Mutating a nanobody against a bacterial ATP-binding protein

The starting design was a 123-residue nanobody modelled against a bacterial ATP-binding protein. All structures and binding outcomes described here were computed, and none was measured.

Target sequence: MTTKKSSTKTDSSCEVRISISDLSREVELEVALSKSDVLALVNSAINSGSALILDDVKGRQVIIPAAKIAFVEIGDPTARKVGFGSL

Starting nanobody: QVQLVESGGGLVQAGGSLRLSCAASESLSNIFFMGWFRQAPGPEREFVATINMKNGRKYYRNSVKGRFTISRDNAKNTVYLQMNNMKPEDTAVYYCAALKLKDDSGEGFNVYWGQGTQVTVSS

Predicted starting complex, target first:
């Protein structure tokens, strides 16, 4: 299969929105990771019971206990925030 | 790609109850988190309730705790939202959402959404 290889693979970014248990609002950040990398980090945190640690592109670090992760949306940073993951 | 079909919406009086269902087109074993979001008039959707399918843990928006209950039936590939003691502020389009265990979304989000079902709570 000829996969479209992007020169941005190592420079990939994605938008991550995390719904936190007991909080009324989502944590939203952009990370310099691919969607697959973020999903793997979330899965690893859940499996190990350790914290999810993400560094946003602005240099802020977000640390979320695995037990508090209620949902995660991982997507294209150009997507607008609407009920569906609009496009 | 998973398809999600919501049902059970409608009109209810304040204090009443409704039960929403969301049937997935594939086994819930392929799903990491599944649950419900809602969108009232305005630009933002909001988290309502979800289940972590790997460990069964349930999560709720604070404003619905004690009134709403999320559950699943793995044999039917279905997640339910029992909504009791409903209030006018619960009025919204309710969307089922699923995060799959593996990213197969291409250029979009690794989240799949249903078509939405309207819930209207009259005072």
């Amino acid at each position: 299969m000829t996969t479209k290889k992007s020169s941005t693979k190592t420079d990939s970014s994605c938008e991550v929105r995390i719904s936190i248990s007991d909080l009324s609002r989502e944590v939203e950040l952009e990370v310099a990771l691919s969607k697959s990398d973020v999903l793997a980090l979330v899965n690893s945190a859940i499996n190990s019971g350790s914290a999810l640690i993400l560094d946003d592109v602005k240099g802020r670090q977000v640390i979320i206990p695995a037990a508090k992760i209620a949902f995660v949306e991982i997507g294209d940073p150009t997507a607008r925030k609407v009920g569906f993951g609009s496009l | 790609q998973v398809q999600l079909v919501e049902s059970g919406g409608g009109l209810v009086q304040a204090g009443g109850s409704l039960r929403l269902s969301c049937a997935a087109s594939e086994s819930l074993s392929n799903i990491f988190f599944m649950g419900w979001f809602r969108q009232a008039p305005g630009p933002e959707r909001e988290f309502v309730a979800t289940i972590n399918m790997k460990n069964g843990r349930k999560y709720y928006r604070n404003s619905v705790k004690g009134r709403f209950t999320i559950s699943r039936d793995n044999a039917k590939n279905t997640v339910y939202l029992q909504m009791n003691n409903m209030k006018p502020e619960d009025t919204a389009v309710y969307y089922c959402a699923a995060l799959k265990l593996k990213d197969d979304s291409g250029e979009g989000f690794n989240v799949y959404w249903g078509q939405g079902t309207q819930v209207t709570v009259s005072s």

Numbering runs sequentially along each chain, with no antibody scheme. The nanobody sat across a target strand, Ala70 to Gly75, and a neighbouring helix. Its Phe33, Phe37, Thr50, Ala97, Leu99 and Val111 gathered around the target's Phe71. Phe32 in CDR1 and Lys54 in CDR2 met the helix near target Asn43, while CDR3 reached target Lys35. Framework Arg45 formed salt bridges with the target's Glu26 and Glu73. Each mutant of the nanobody was made from the current lead, initially this design, and compared with it.

The first mutant combined Phe33→Tyr, Leu99→Tyr and Gly106→Asn. Phe33 had rested on the target's Ile46, Ala70 and Phe71, Leu99 on its Leu39 and Phe71, and the Gly106 backbone had hydrogen-bonded to its Lys35. Predicted affinity fell sharply, and the complex could not be modelled reliably. Hydroxyls may have been hard to accommodate in this greasy patch, though the lost glycine could also have mattered.

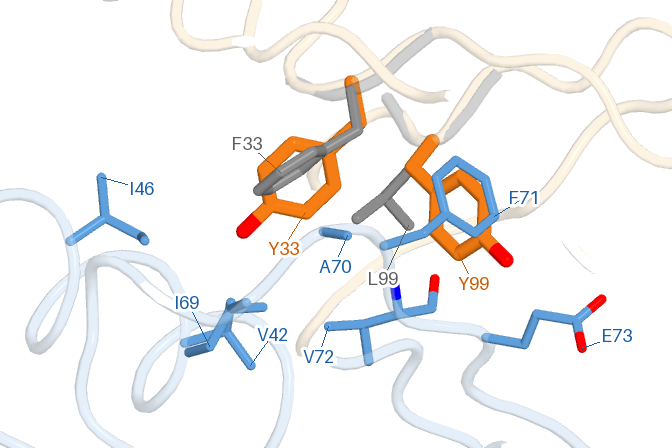
Phe33→Tyr and Leu99→Tyr, overlaid on the earlier pose near target Ile46 and Phe71, with old side chains gray, new ones orange and target residues blue. Dashes in these pictures mark polar contacts in a single prediction; the text follows the consensus of the predictions, so the two can differ.

Arg57→Lys came with Asn110→Ile. Arg57 had only grazed target Ala67, whereas Asn110 had made a backbone-to-backbone hydrogen bond with target Ile74. The pair was predicted to bind much worse and gave no dependable pose. Isoleucine retains the backbone groups, but its branched side chain might have altered how the loop met the strand.

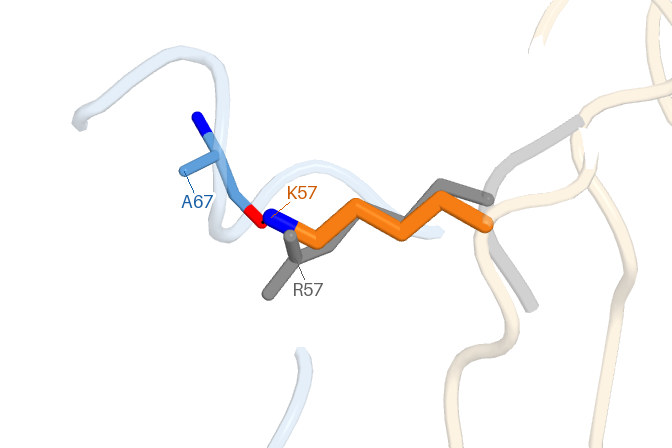
Arg57→Lys beside target Ala67.

Lys54→Leu and Ala98→Pro changed a hydrogen-bond donor to the target's Asn43 and Asn47 and a residue at the fringe of its Phe71. They were predicted to impair binding severely, leaving the nanobody's placement uncertain. Leucine cannot make those bonds, and proline may have distorted the base of CDR3.

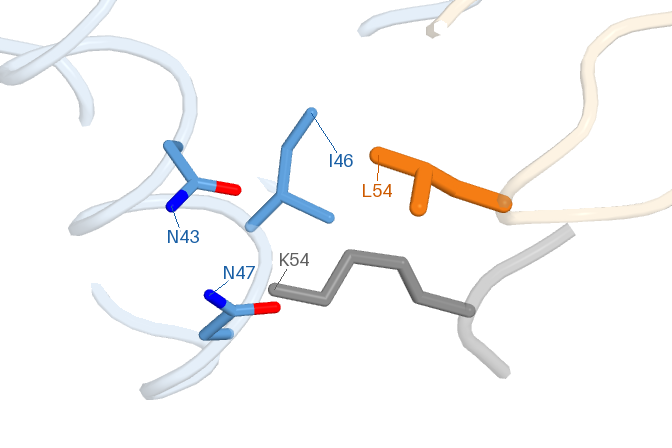
Lys54→Leu with target Asn43, Ile46 and Asn47.

Next came Phe32→Asp and Phe109→Tyr. Phe32 had covered Val42, Asn43 and Ile46 on the target helix, and Phe109 had lain against the target's Arg17, Glu73, Ile74 and Gly75. Predicted affinity dropped steeply, with no convincing complex. A carboxylate seemed a poor partner for valine and isoleucine, although its effect was not separated from the tyrosine's.

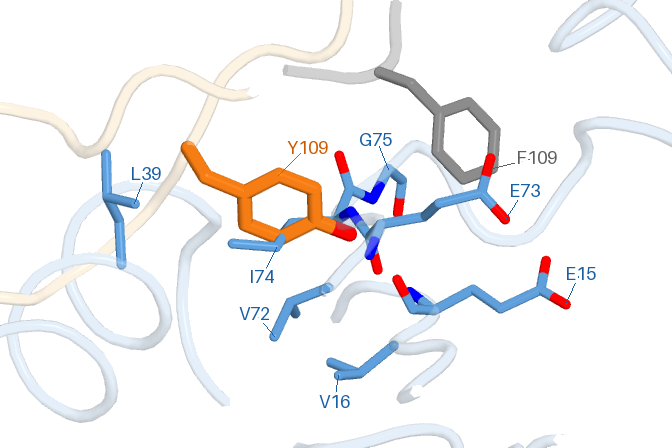
Phe109→Tyr overlaid on the earlier pose, near target Glu73, Ile74 and Gly75.

Phe32→Ile and Phe33→Val replaced both CDR1 rings, which together had spanned the target from Val42 and Ile46 to Ala70 and Phe71. The mutant was predicted to bind far worse and found no clear orientation. Both replacements were hydrophobic, which suggested that the reach or flat shape of a ring mattered too.

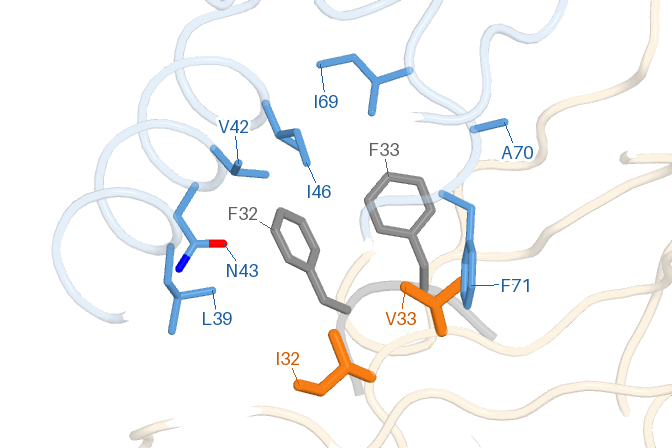
Phe32→Ile and Phe33→Val with target Val42, Ile46 and Phe71.

Tyr59→Glu was paired with Lys102→Tyr. Tyr59 had leaned on the target's Ile69 and Ala70, and Lys102 had brushed its Leu39. The combination was predicted to be very harmful, and no trustworthy pose emerged. Glutamate would have put a charge where a ring had covered nonpolar surface, perhaps the larger cost of the two.

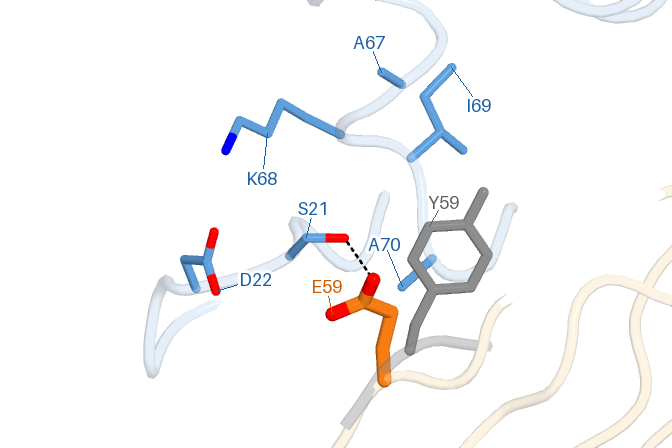
Tyr59→Glu near target Ile69 and Ala70.

Another mutant carried Arg57→Asn, Lys100→Glu and Ser105→Tyr. Arg57 and Lys100 had been marginal neighbours of target Ala67 and Leu39, respectively, and Ser105 had hydrogen-bonded to target Lys35. Predicted affinity fell. None of the new side chains kept a consistent hold on the target. Phe109 gained target Leu39 but lost Gly75, Phe32 lost target Val42, and the Gly108 backbone let go of Lys35. Looser anchoring of CDR3 at that lysine was one plausible cause.

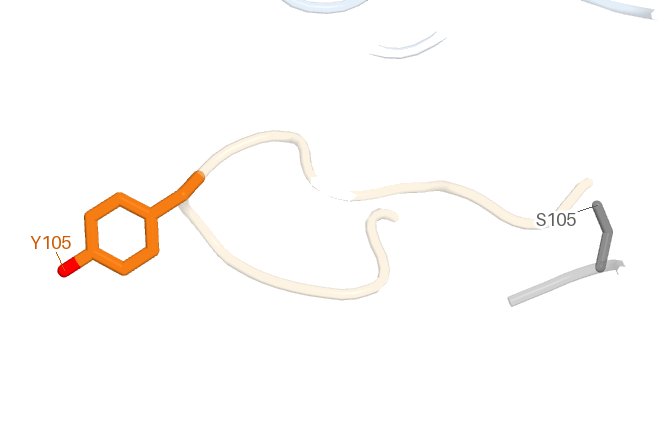
Ser105→Tyr, with the earlier nanobody overlaid on the new pose and no target residue near enough to draw.

Phe32→Leu, Lys54→Gln and Phe109→Tyr altered the ring on the target helix, the donor to target Asn43 and Asn47, and the ring beside target Ile74. Together they were predicted to diminish binding. Leu32 merely skimmed target Val42 and Asn43, Gln54 had no lasting partner, and Tyr109 just reached target Lys35 and Asp76. The Gly108 bond to Lys35 vanished, and nanobody Glu44 approached the like charge of target Glu28. The loss was probably spread over several sites.

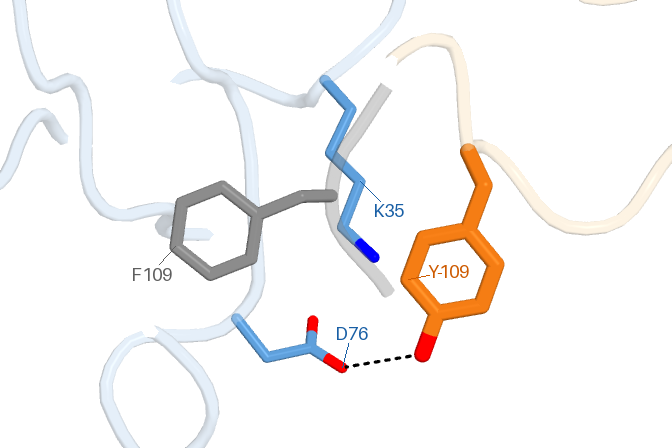
Phe109→Tyr near target Lys35 and Asp76, with the earlier nanobody overlaid on the new pose.

Tyr59→Arg and Leu99→Tyr changed the residues lying on the target's Ile69 and Ala70 and on its Leu39 and Phe71. A large fall in affinity was predicted, without a credible binding mode. Neither charge at position 59 had fared well, nor had tyrosine at 99, but none had been tested alone.

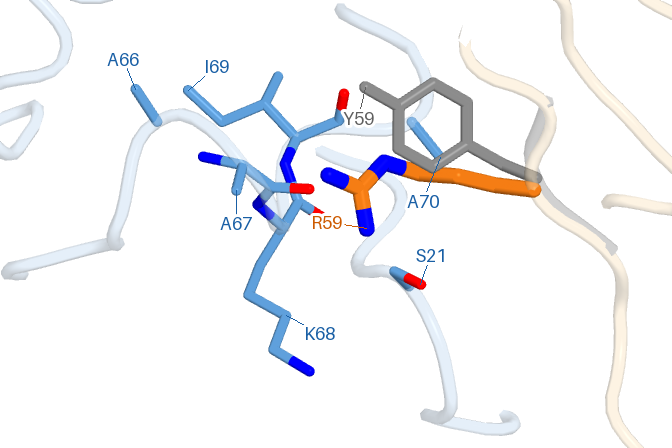
Tyr59→Arg overlaid on the earlier pose, near target Ile69 and Ala70.

Phe32→Tyr, Arg57→Lys and Val111→Thr followed. Phe32 had covered target Val42, Asn43 and Ile46, Arg57 had grazed target Ala67, and Val111 had sat against target Phe71 and Glu73. Predicted affinity rose, and this mutant became the current lead. Tyr32 lay on target Leu39 and Asn43 and hydrogen-bonded to the latter, while Lys57 bonded to the Ala67 backbone. Thr111 kept valine's contacts and added a hydrogen bond to the backbone of target Ile74. Gly108 lost target Lys35, and Phe109 lost target Gly75. Adding polar bonds with little change in shape probably explained the gain. Since Lys57 was tolerated here, Asn110→Ile became the likelier culprit in the second mutant.

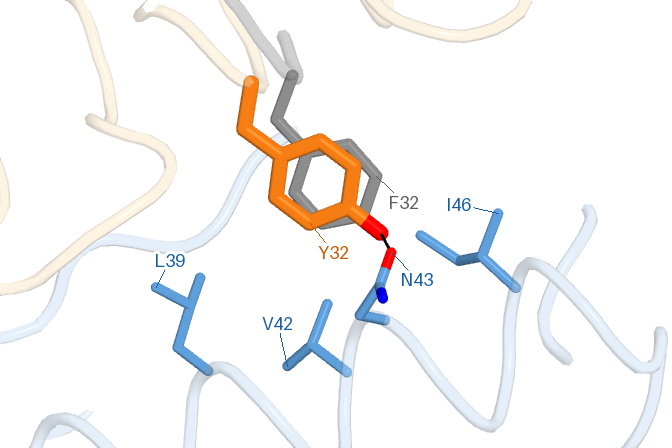
Phe32→Tyr with target Leu39, Val42, Asn43 and Ile46.

Tyr32→Arg, Gly108→Asp and Thr111→Arg put charges at three sites. Tyr32 had engaged target Leu39 and Asn43, Thr111 had met target Phe71, Glu73 and Ile74, and Gly108 had been without a regular partner. The mutant was predicted to bind much worse and could not be placed with confidence. Despite the nearby Glu73, arginine may have been too long for the space threonine filled.

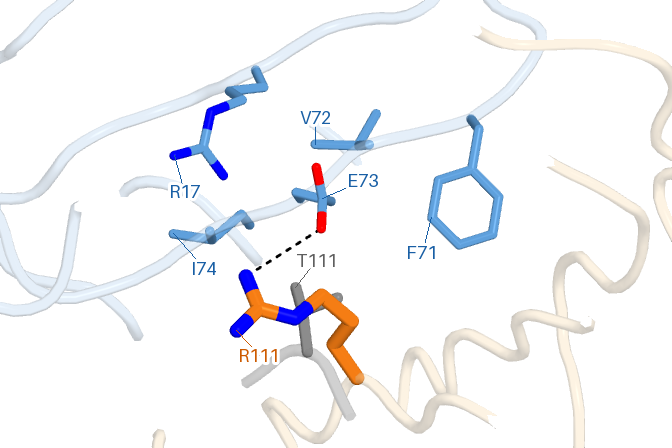
Thr111→Arg with target Phe71, Glu73 and Ile74.

Tyr32→Ile was combined with Leu99→Phe and Asp103→Trp. Tyr32 had bonded to target Asn43, Leu99 now rested on target Phe71 and Val72, and Asp103 had made no persistent contact. These mutations were predicted to impair binding greatly, and the pose was unresolved. Isoleucine gave up both ring and hydroxyl, while phenylalanine at 99, like tyrosine before it, may have crowded the strand.

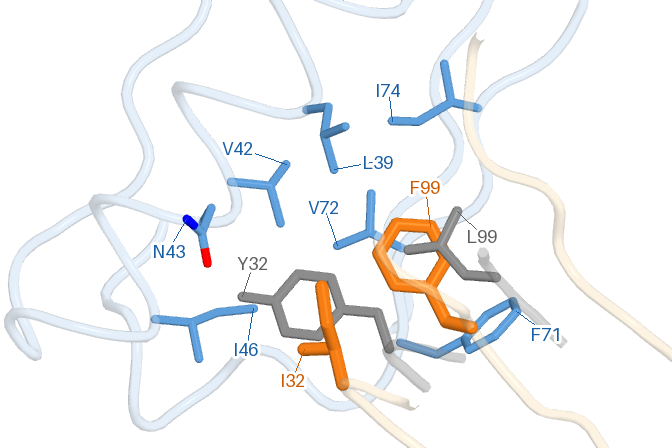
Tyr32→Ile and Leu99→Phe with target Leu39, Asn43, Phe71 and Val72.

Tyr32→Phe and Tyr59→Phe removed two hydroxyls. Tyr32 had hydrogen-bonded to target Asn43, and Tyr59 to the backbone of target Ile69 while touching Ser21, Ile69 and Ala70. The change was predicted to be harmless, with binding about the same, and the current lead was kept. Phe32 returned to target Val42, Asn43 and Ile46, and Phe59 stayed on Ile69 and Ala70. The rings apparently mattered more than the hydroxyls, which pointed to Thr111 or Lys57 as the source of the earlier gain.

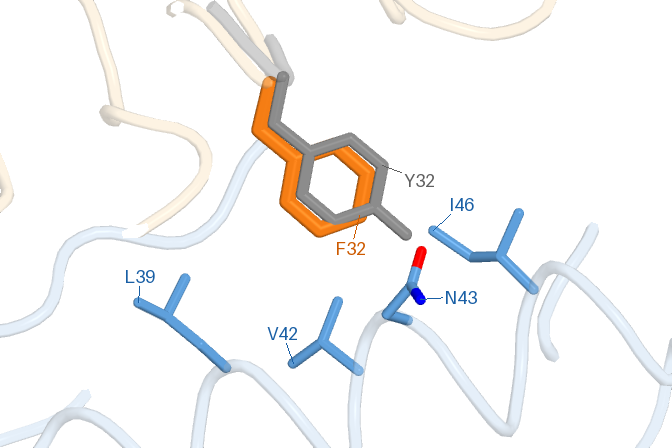
Tyr32→Phe with target Leu39, Val42, Asn43 and Ile46.

Tyr59→Glu was then made with Ala97→Asn and Phe109→Ser. Tyr59 had lain by target Ile69 and Ala70, Ala97 had abutted target Phe71, and Phe109 by now only brushed target Lys35 and Ile74. Predicted affinity fell heavily, and the model settled on no reliable arrangement. Each mutation made a hydrophobic position more polar, and asparagine may also have been too large beside Phe71.

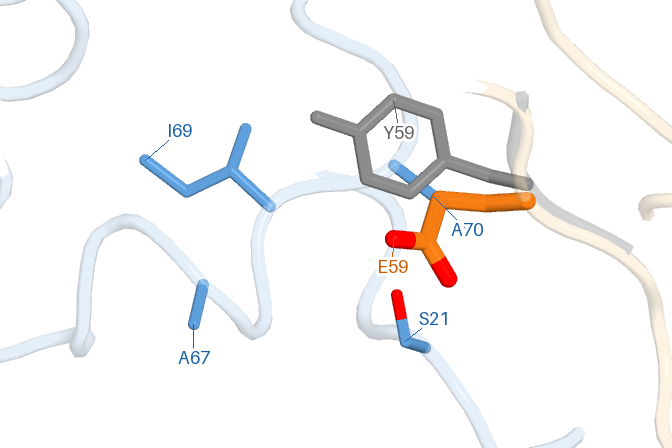
Tyr59→Glu with target Ser21, Ala67, Ile69 and Ala70.

Asp104→Ser and Phe109→Val both lay in CDR3, where Asp104 had had no stable target partner and Phe109 only glancing contact with target Lys35 and Ile74. The pair was predicted to boost binding greatly and became the current lead. Ser104 remained unengaged, but Val109 nestled against the target's Lys35, Ser36, Leu39 and Ile74. Thr111 gained a backbone-to-backbone hydrogen bond with Ile74, while Lys57 lost its bond to target Ala67. A compact hydrophobe seemed to fit between helix and strand and let the loop settle, although removing the Asp104 charge may have contributed.

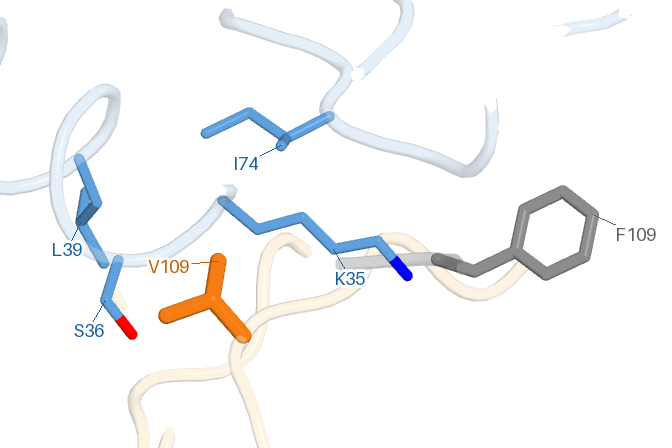
Phe109→Val with target Lys35, Ser36, Leu39 and Ile74, the earlier nanobody overlaid on the new pose.

Tyr32→Leu, Phe33→Thr and Val109→Arg came next. Tyr32 had met target Leu39 and Asn43, Phe33 had covered target Ile46, Ile69, Ala70 and Phe71, and Val109 had sat between helix and strand. The mutant was predicted to bind far worse, with no well-defined complex. Both CDR1 rings were gone, and arginine would have brought bulk and a like charge toward target Lys35.

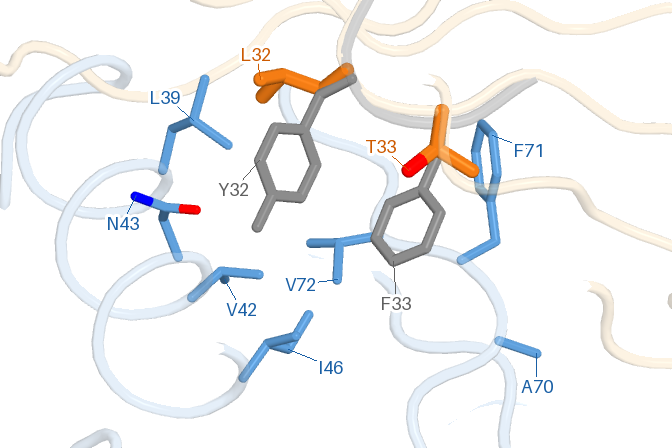
Tyr32→Leu and Phe33→Thr overlaid on the earlier pose, near target Leu39, Asn43, Ile46 and Phe71.

Phe33→Tyr, Met34→Ala and Thr111→Arg all bordered target Phe71. Phe33 had pressed on it, Met34 had scarcely reached it, and Thr111 had touched it while bonding to target Ile74. The set was predicted to be strongly harmful and yielded no secure pose. Tyr33 and Arg111 had each appeared in a poorly scoring mutant before, and shortening Met34, which usually points into the antibody core, may have loosened CDR1.

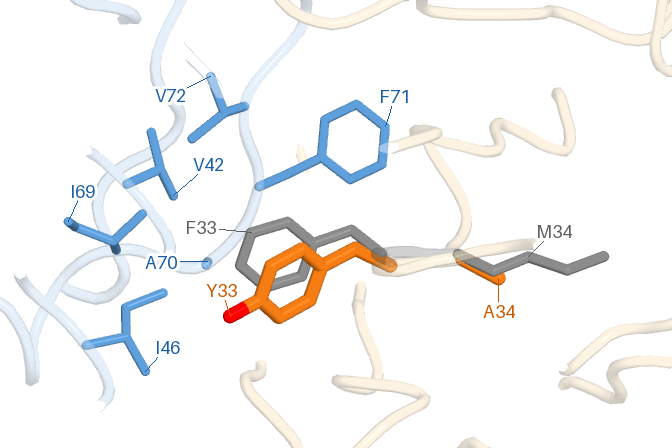
Phe33→Tyr and Met34→Ala overlaid on the earlier pose, near target Ile46, Ala70 and Phe71.

Met34→Phe was paired with Thr111→Val. Met34 had been at the edge of target Phe71, and Thr111 had bonded to the target Ile74 backbone through both side chain and main chain. Predicted affinity fell sharply. Phe34 still only grazed Phe71, and Val111 stayed on target Phe71 and Glu73 but lost both bonds to Ile74. The nanobody's Phe33, Leu99 and Trp113 lost, respectively, their contacts with target Ile69 and Val72 and the hydrogen bond to Glu73, while its Gln39, Arg45 and Tyr95 picked up target Phe84. Because valine and threonine are so alike in shape, the hydroxyl looked important, though Phe34 could also have shifted the interface.

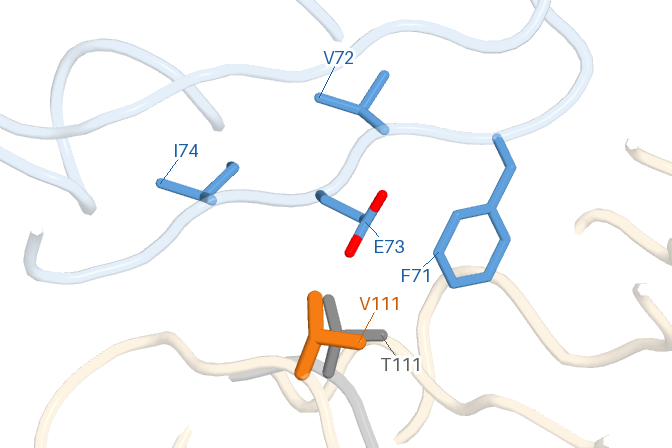
Thr111→Val with target Phe71, Val72, Glu73 and Ile74.

Tyr32→Ile, Lys102→Leu and Thr111→Phe replaced the ring at target Asn43, a lysine just touching target Ser36, and the threonine bonded to target Ile74. They were predicted to diminish binding severely, and the docking was uncertain. Phenylalanine at 111 added bulk and removed the hydroxyl, while isoleucine again left the helix without the ring at 32.

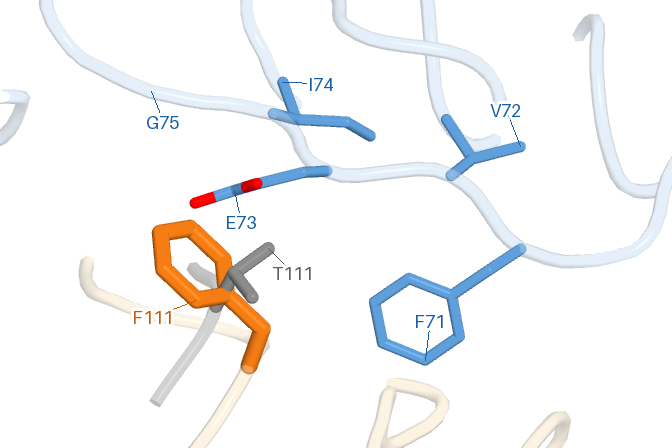
Thr111→Phe with target Phe71, Glu73, Ile74 and Gly75.

The best design overall was the Asp104→Ser and Phe109→Val mutant, which also carried Phe32→Tyr, Arg57→Lys and Val111→Thr. It was predicted to bind far better than the starting design, with a confidently modelled interface.

Final nanobody: QVQLVESGGGLVQAGGSLRLSCAASESLSNIYFMGWFRQAPGPEREFVATINMKNGKKYYRNSVKGRFTISRDNAKNTVYLQMNNMKPEDTAVYYCAALKLKDSSGEGVNTYWGQGTQVTVSS

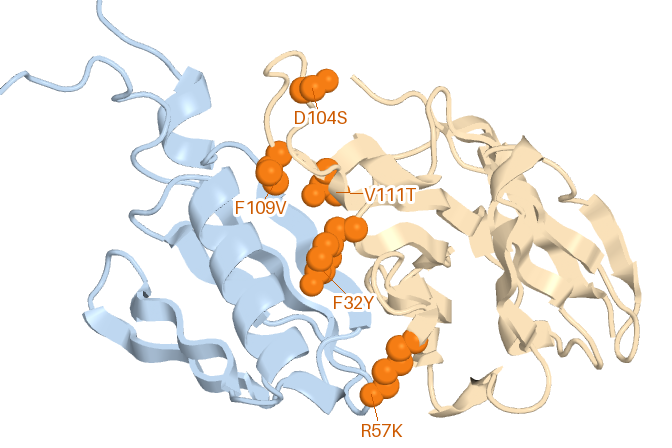
The whole final complex, with the target pale blue, the nanobody pale orange and the side chains that differ from the start as orange spheres.

The predictions favored a binder that enclosed target Phe71 in close-fitting, mostly nonpolar side chains, here Phe33, Phe37, Thr50 and Ala97, with Leu99 beside target Val72 and Ile74. They favored an aromatic ring at binder position 32 against the helix and another at 59 against target Ile69 and Ala70, with phenylalanine and tyrosine serving about equally. In CDR3 they favored a compact hydrophobe, Val109, between target Leu39 and Ile74, and a small hydroxyl-bearing residue, Thr111, bonded to the Ile74 backbone. In the framework, Arg45 paired with target Glu26 and Glu73, and Trp113 bonded to Glu73.

Mutations always came in groups, so the warnings for single positions remained inferences. The predictions argued against losing the rings at binder positions 32, 33 and 59, adding a hydroxyl at 33, placing bulky residues at 99, 109 or 111, and bringing charge onto the hydrophobic surface around the target's Ile46, Ala70 and Phe71.